The target is the BACK domain of human Kelch repeat and BTB domain-containing protein 12.

Target sequence: CLGIYYFAKQIGAEDLSDRSKKYLYQHFAEVSLHEEILEIEVHQFLTLIKSDDLNISREESILDLVLRWVNHNKELRTVHLVELLKQVRLELVNPSFLRQALR

Starting minibinder: SLIKVIVAKAVLEELRDLARRIGHPELERFHEDRLREFDAVGATGDPDAADRMLDIGLKAFETFVPVFDRFLRERALNN

Computed backbone of the complex, before any changes:
């Protein structure tokens, strides 16, 4: 199994077979916990977040990943937050989860 | 913080846009009013402005949930 860092680079830079992309997105909850995903650059991260294959993931997990990615380098990444949040279906997120995540 | 304000505005805009798409003009107007209040608070420059702006967004979202849930149940019952 390739590390998250290499999968993220492949998503952003190279063609992947549909099976490899499907595997990555099926394991998104596990993948999103790895520190390596926070190191990828904005183009690769946005490509990951825009994927229709994330529809099988819990929306709170996607929001949490977005916030963690931005917080990992606030100075360079906060400018991208608006675009990233457009990819999150906020109406599916529990308001209590959102309140807790922003405290 | 800046992240709090950005998220709160995104919530207000997304919920307003959703209310528009489902054809619920009262809920759409509610969130439009909250966006105006949000912007007015931000313009004050008060030291607590960011926290008040976040509260506007979170309270609007909490209001949205039961109204939207009822809307979905009514559509399910019509099937």
């Amino acid at each position: 199994c390739l590390g998250i860092y290499y999968f993220a680079k492949q998503i952003g830079a190279e063609d992947l077979s549909d099976r490899s992309k499907k595997y990555l997105y099926q394991h998104f909850a596990e993948v999103s916990l790895h520190e390596e995903i926070l190191e990828i650059e904005v183009h690769q991260f946005l490509t990951l977040i825009k994927s229709d294959d994330l529809n099988i993931s819990r929306e709170e997990s996607i929001l949490d990943l977005v916030l963690r990615w931005v917080n990992h380098n606030k100075e360079l990444r906060t400018v991208h937050l608006v675009e990233l949040l457009k990819q999150v279906r906020l109406e599916l997120v529990n308001p209590s989860f959102l309140r807790q995540a922003l405290r | 913080s800046l992240i709090k304000v950005i998220v709160a505005k995104a919530v207000l805009e997304e919920l307003r846009d959703l209310a528009r798409r489902i054809g619920h003009p009262e809920l759409e107007r509610f969130h439009e009013d909250r966006l105006r209040e949000f912007d007015a608070v931000g313009a004050t420059g008060d030291p607590d402005a960011a926290d008040r702006m976040l509260d506007i967004g979170l309270k609007a979202f909490e209001t949205f949930v039961p109204v939207f849930d009822r809307f979905l149940r009514e559509r399910a019952l019509n099937n």

Every structure here, and every gain, loss or neutral result, is computed rather than measured.

## Step 1: L58R/F61I

The starting binder is the first template. In its third helix, Leu58 rests against target Leu98 and Arg99, and Phe61 against target Val93, Pro95 and Leu98. With L58R/F61I the modelled interface holds level, and the template stays.

Arg58 hydrogen-bonds to the backbone of target Leu102, while Ile61 meets target Leu98 and Leu102. The new contacts may simply offset those given up.

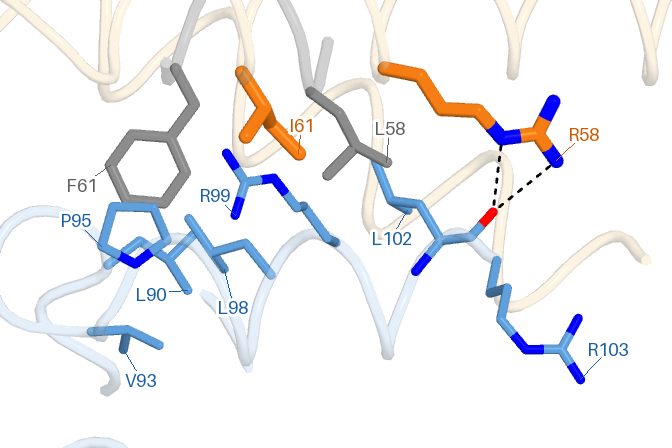
L58R/F61I near target Pro95, Leu98, Arg99 and Leu102, with old side chains gray, new ones orange and target residues blue. These views use one predicted model apiece and draw its polar contacts as dashes; only those that persist from model to model count as bonds in the text.

## Step 2: I3S/V7I/V11W

In the binder's first helix, Ile3 contacts target Val70, Lys74 and Leu81, Val7 contacts target Leu85 and Leu102, and Val11 grazes target Leu90 and Leu98. The modelled interface deteriorates sharply, and the edits are dropped.

The binder can no longer be placed reliably. Serine may remove needed hydrophobic packing, or the larger side chains may crowd the helix, but no single edit can be blamed.

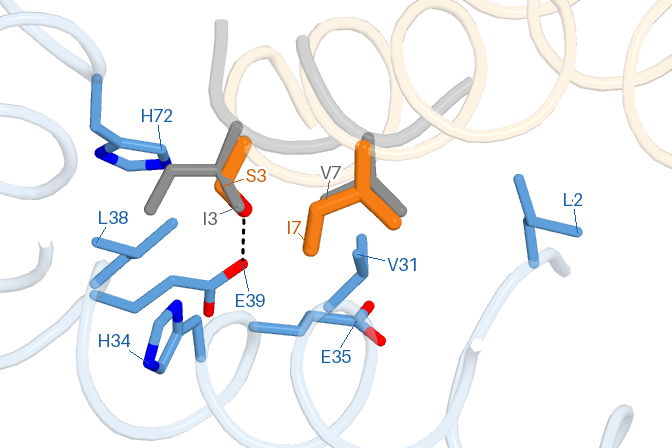
I3S/V7I, with the old binder overlaid on the new pose and target residues including Val31, His34 and Leu38.

## Step 3: E14A/F61H

Binder Glu14 touches target Arg89 and Leu90 and hydrogen-bonds to the latter's backbone, but lies near the like-charged target Glu91. Binder Phe61 covers target Val93, Pro95 and Leu98. The modelled interface improves, and E14A/F61H becomes the template.

Ala14 only brushes target Leu90. His61 keeps the packing on target Pro95 and Leu98 and hydrogen-bonds to the target backbone at Leu90 and Val93, which a phenyl ring cannot do. Both these bonds and the relief of charge repulsion could contribute.

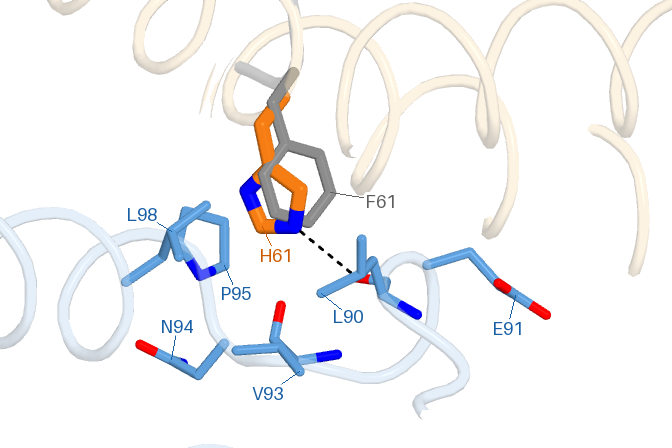
F61H beside target Leu90, Val93, Pro95 and Leu98.

## Step 4: I3P

Binder Ile3 sits against target Val70, Lys74 and Leu81. Proline leaves the modelled interface much as it was and is not kept.

Pro3 makes only glancing contact, while binder Val7 picks up target Leu81, perhaps compensating. Proline is also generally easier to accommodate in a helix's first turn than in its middle.

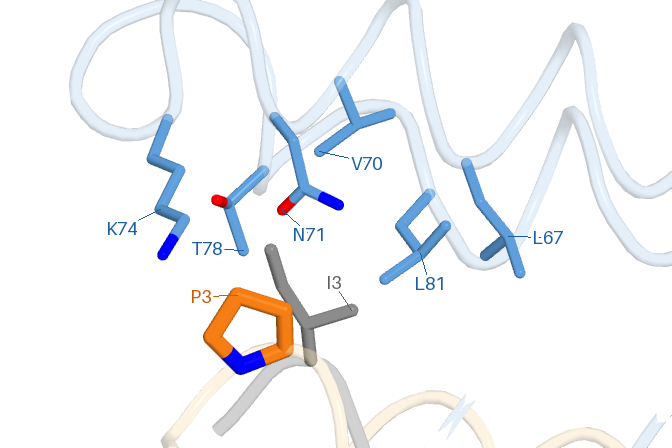
I3P near target Val70, Lys74, Thr78 and Leu81.

## Step 5: V11L/K59A/L72D

On the binder, Val11 now touches target Leu90, Lys59 skims target Arg99, and Leu72 has no lasting contact. The modelled interface is essentially unchanged, so the template stands.

Leu11 reaches target Leu98 as well as Leu90, but binder Lys4 and Ala10 lose target Leu102 and Leu85, respectively. Packing seems to be redistributed without net benefit.

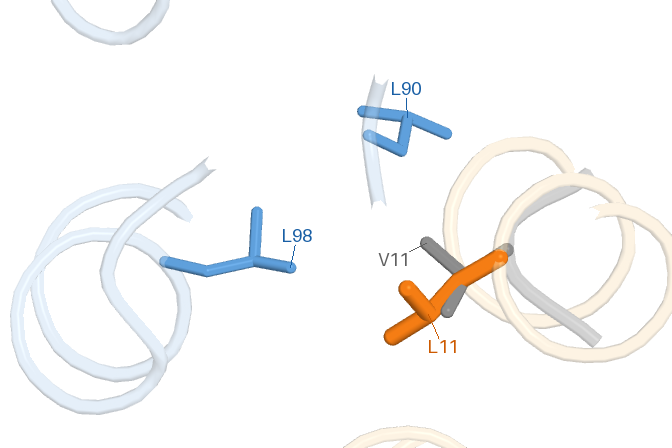
V11L with target Leu90 and Leu98.

## Step 6: L54I/F68R

Binder Leu54 leans on target Leu102, while binder Phe68 has no consistent partner. Editing both makes little difference to the modelled interface, and the pair is set aside.

Ile54 retains its contact. Arg68 reaches target Glu91 and Leu92, hydrogen-bonding to the latter's backbone. Binder Lys4 loses its hydrogen bond to target Leu102, possibly cancelling the gain.

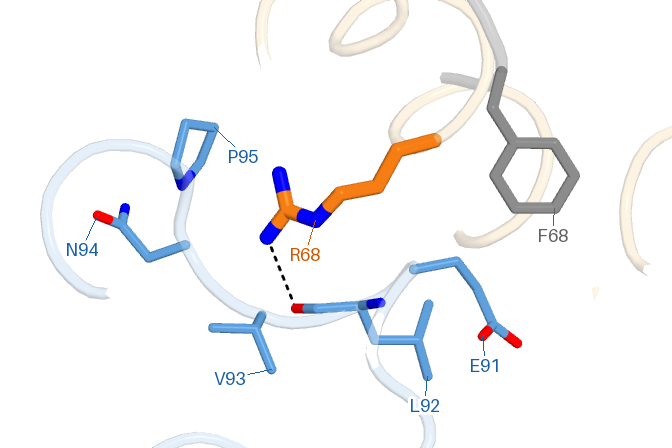
F68R beside target Glu91 and Leu92.

## Step 7: A10V/E62D

Binder Ala10 touches target Leu85, and binder Glu62 meets target Pro95 and forms a salt bridge with target Arg99. The modelled interface neither improves nor deteriorates appreciably, and the template remains.

Val10 adds target Val82, whereas the shorter Asp62 keeps its packing but loses the salt bridge. These effects may balance, or both may be small.

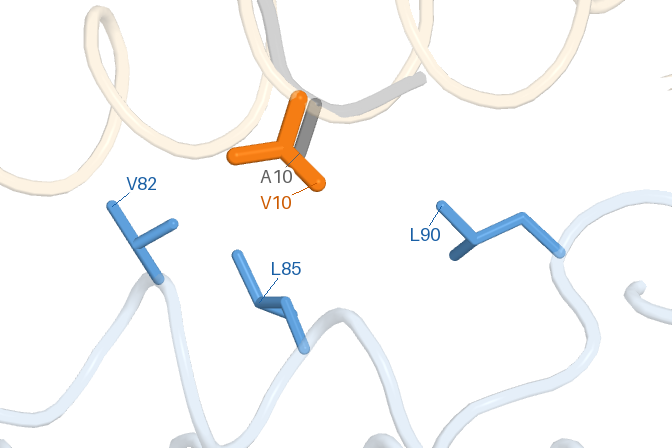
A10V among target Val82, Leu85 and Leu90.

## Step 8: A10V/H24N/V65K

Binder Ala10 and Val65 contact target Leu85 and Pro95, respectively, while His24, in a binder loop, makes no regular contact. The modelled interface probably deteriorates, and the edits are discarded.

Val10 spans target Val82, Leu85 and Leu90, Lys65 lies along target Leu92 and Pro95, and Asn24 stays unengaged. Binder His61 loses its hydrogen bond to target Leu90 and its packing on target Leu98. A long lysine one turn away could be disturbing it, though that edit is not tested alone.

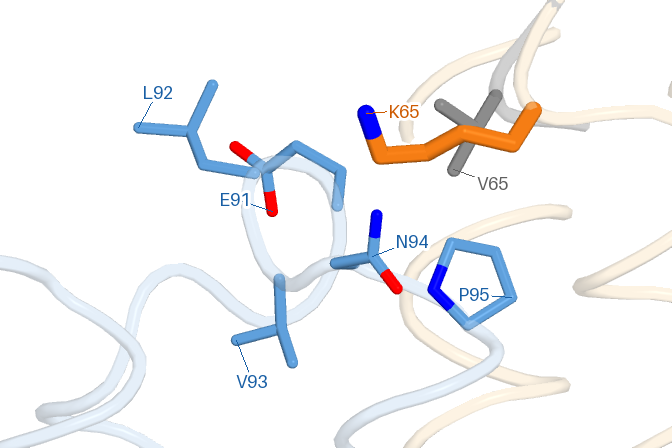
V65K near target Leu92 and Pro95.

## Step 9: I6W

Binder Ile6 nestles against target Leu81. With tryptophan here the modelled interface deteriorates, so isoleucine stays.

Trp6 contacts target Thr78 and Val79 instead, and binder Ile3 also loses target Leu81, although binder Val7 gains it. The large ring probably fits poorly here and shifts the neighbouring packing.

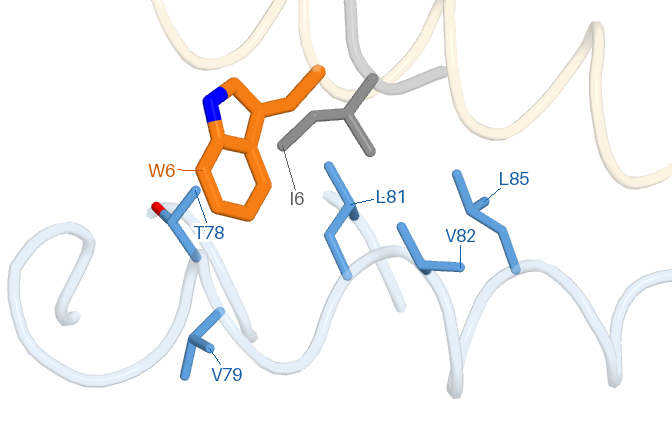
I6W with target Thr78, Val79 and Leu81.

## Step 10: L2I/L18A/K59A

In the binder, Leu2 touches target Thr78, Leu18 touches target Glu91, and Lys59 just reaches target Arg99. No clear change in the modelled interface follows, and nothing is carried forward.

Ile2 loosens its contact, Ala18 still meets target Glu91, and Ala59 has no steady partner. The original side chains appear to contribute little.

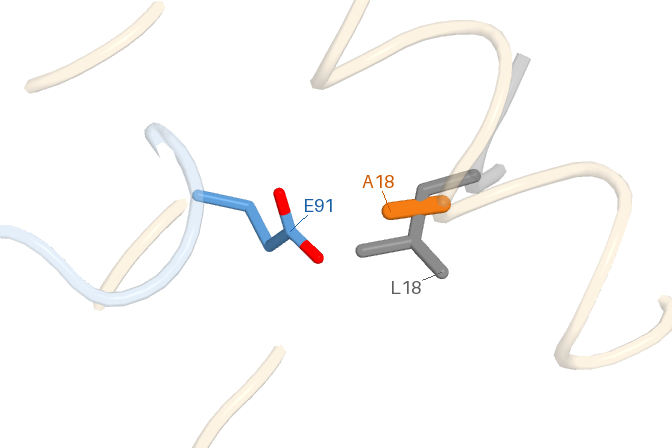
L18A beside target Glu91.

## Step 11: H24N/D33E/L54I

Binder His24 and Asp33, in a loop and the second helix, lack stable target contacts, while binder Leu54 meets target Leu102. The modelled interface stays about level, leaving the template in place.

Asn24 and Glu33 remain unengaged and Ile54 keeps the same partner, which may explain the indifference.

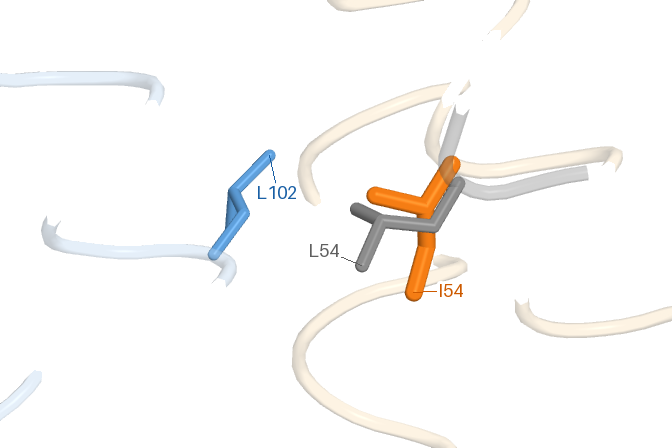
L54I against target Leu102.

## Step 12: I6T

Binder Ile6, which contacts target Leu81, becomes threonine. The modelled interface is about the same, and the edit is not adopted.

Thr6 still touches that leucine. Since threonine is branched like isoleucine, the contrast with tryptophan suggests that compact shape matters more here than hydrophobicity.

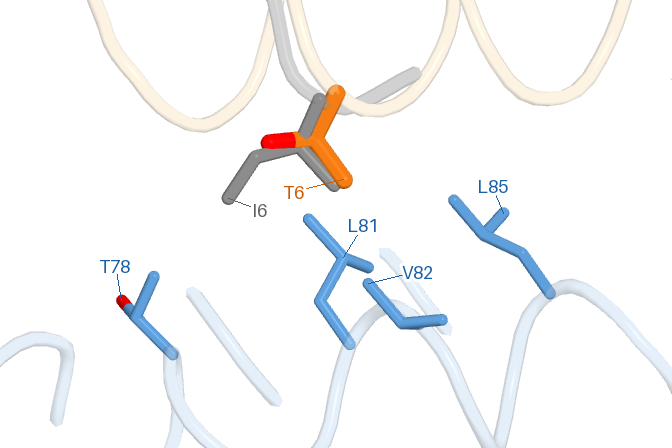
I6T near target Thr78, Leu81 and Leu85.

## Step 13: L15D/K59A/F68R

On the binder, Leu15 lies against target Glu91, Lys59 grazes target Arg99, and Phe68 has no persistent contact. Together these edits improve the modelled interface, and all enter the template.

Arg68 hydrogen-bonds to the backbone of target Glu91, Asp15 hardly touches that residue, and Ala59 is unengaged. Elsewhere, the backbone of binder Asp51 gains a hydrogen bond to target Arg103, while binder Lys4 and His61 lose theirs to target Leu102 and Leu90. K59A and F68R each appear in earlier neutral variants, so L15D or the combination may matter, but the contacts do not settle why.

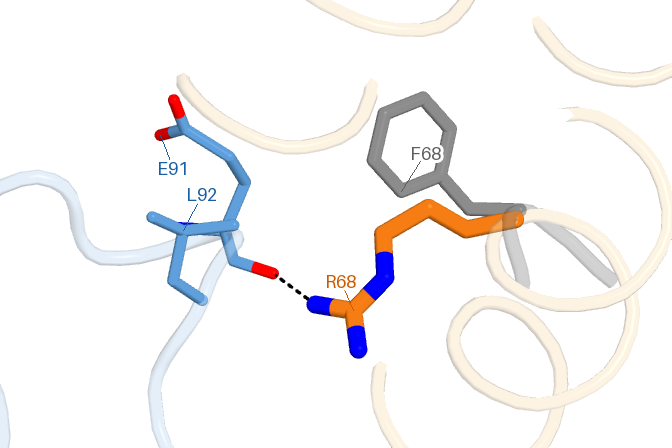
F68R with target Glu91 and Leu92.

## Step 14: L54I

In this template, binder Leu54 contacts target Arg103 rather than Leu102. The modelled interface improves slightly with isoleucine, which is kept.

Ile54 touches both target residues. It may help by restoring the contact with target Leu102, which leucine already supplies in the templates of steps 6 and 11.

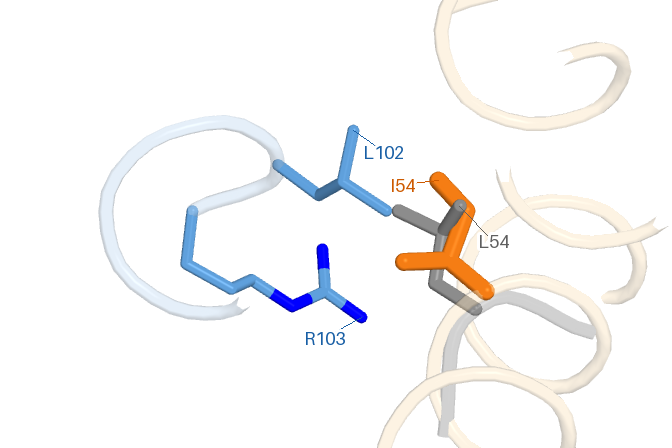
L54I beside target Leu102 and Arg103.

## What the predictions favor

The best design carries E14A/L15D/L54I/K59A/F61H/F68R. Its interface is confidently predicted and ranks far above that of the start.

Final sequence: SLIKVIVAKAVLEADRDLARRIGHPELERFHEDRLREFDAVGATGDPDAADRMIDIGLAAHETFVPVRDRFLRERALNN

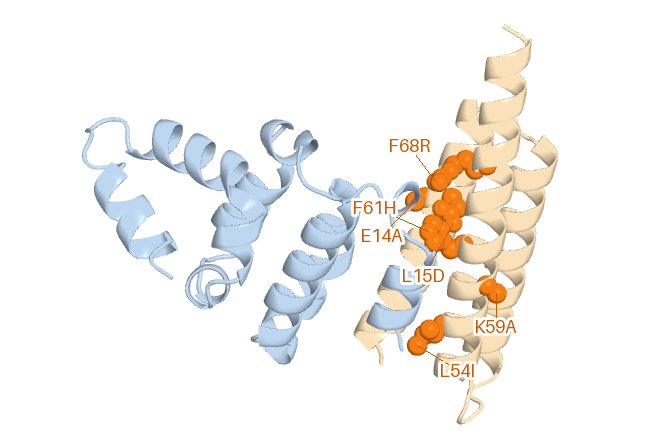
The final complex, with the target pale blue, the binder pale orange and side chains that differ from the start as orange spheres.

The predictions favor compact, mostly nonpolar side chains at binder positions 3, 6, 7, 10 and 11, facing target Leu81, Leu85, Leu90, Leu98 and Leu102. From the binder's third helix, aliphatic Ile54, Leu58 and Val65 extend this packing across target Leu102, Leu98 and Pro95.

Around that core, they favor hydrogen bonds from binder His61 and Arg68 to the target backbone at Val93 and Glu91, together with a small, neutral residue at binder position 14. Charges are complementary in the final model: binder Arg21 pairs with target Glu91, binder Glu62 with target Arg99, and binder Asp51 and Asp55 with target Arg103.

They argue against tryptophan at binder position 6 and strongly against I3S/V7I/V11W as a set. More tentatively, since neither is tested alone, they disfavor glutamate at position 14 and lysine at position 65.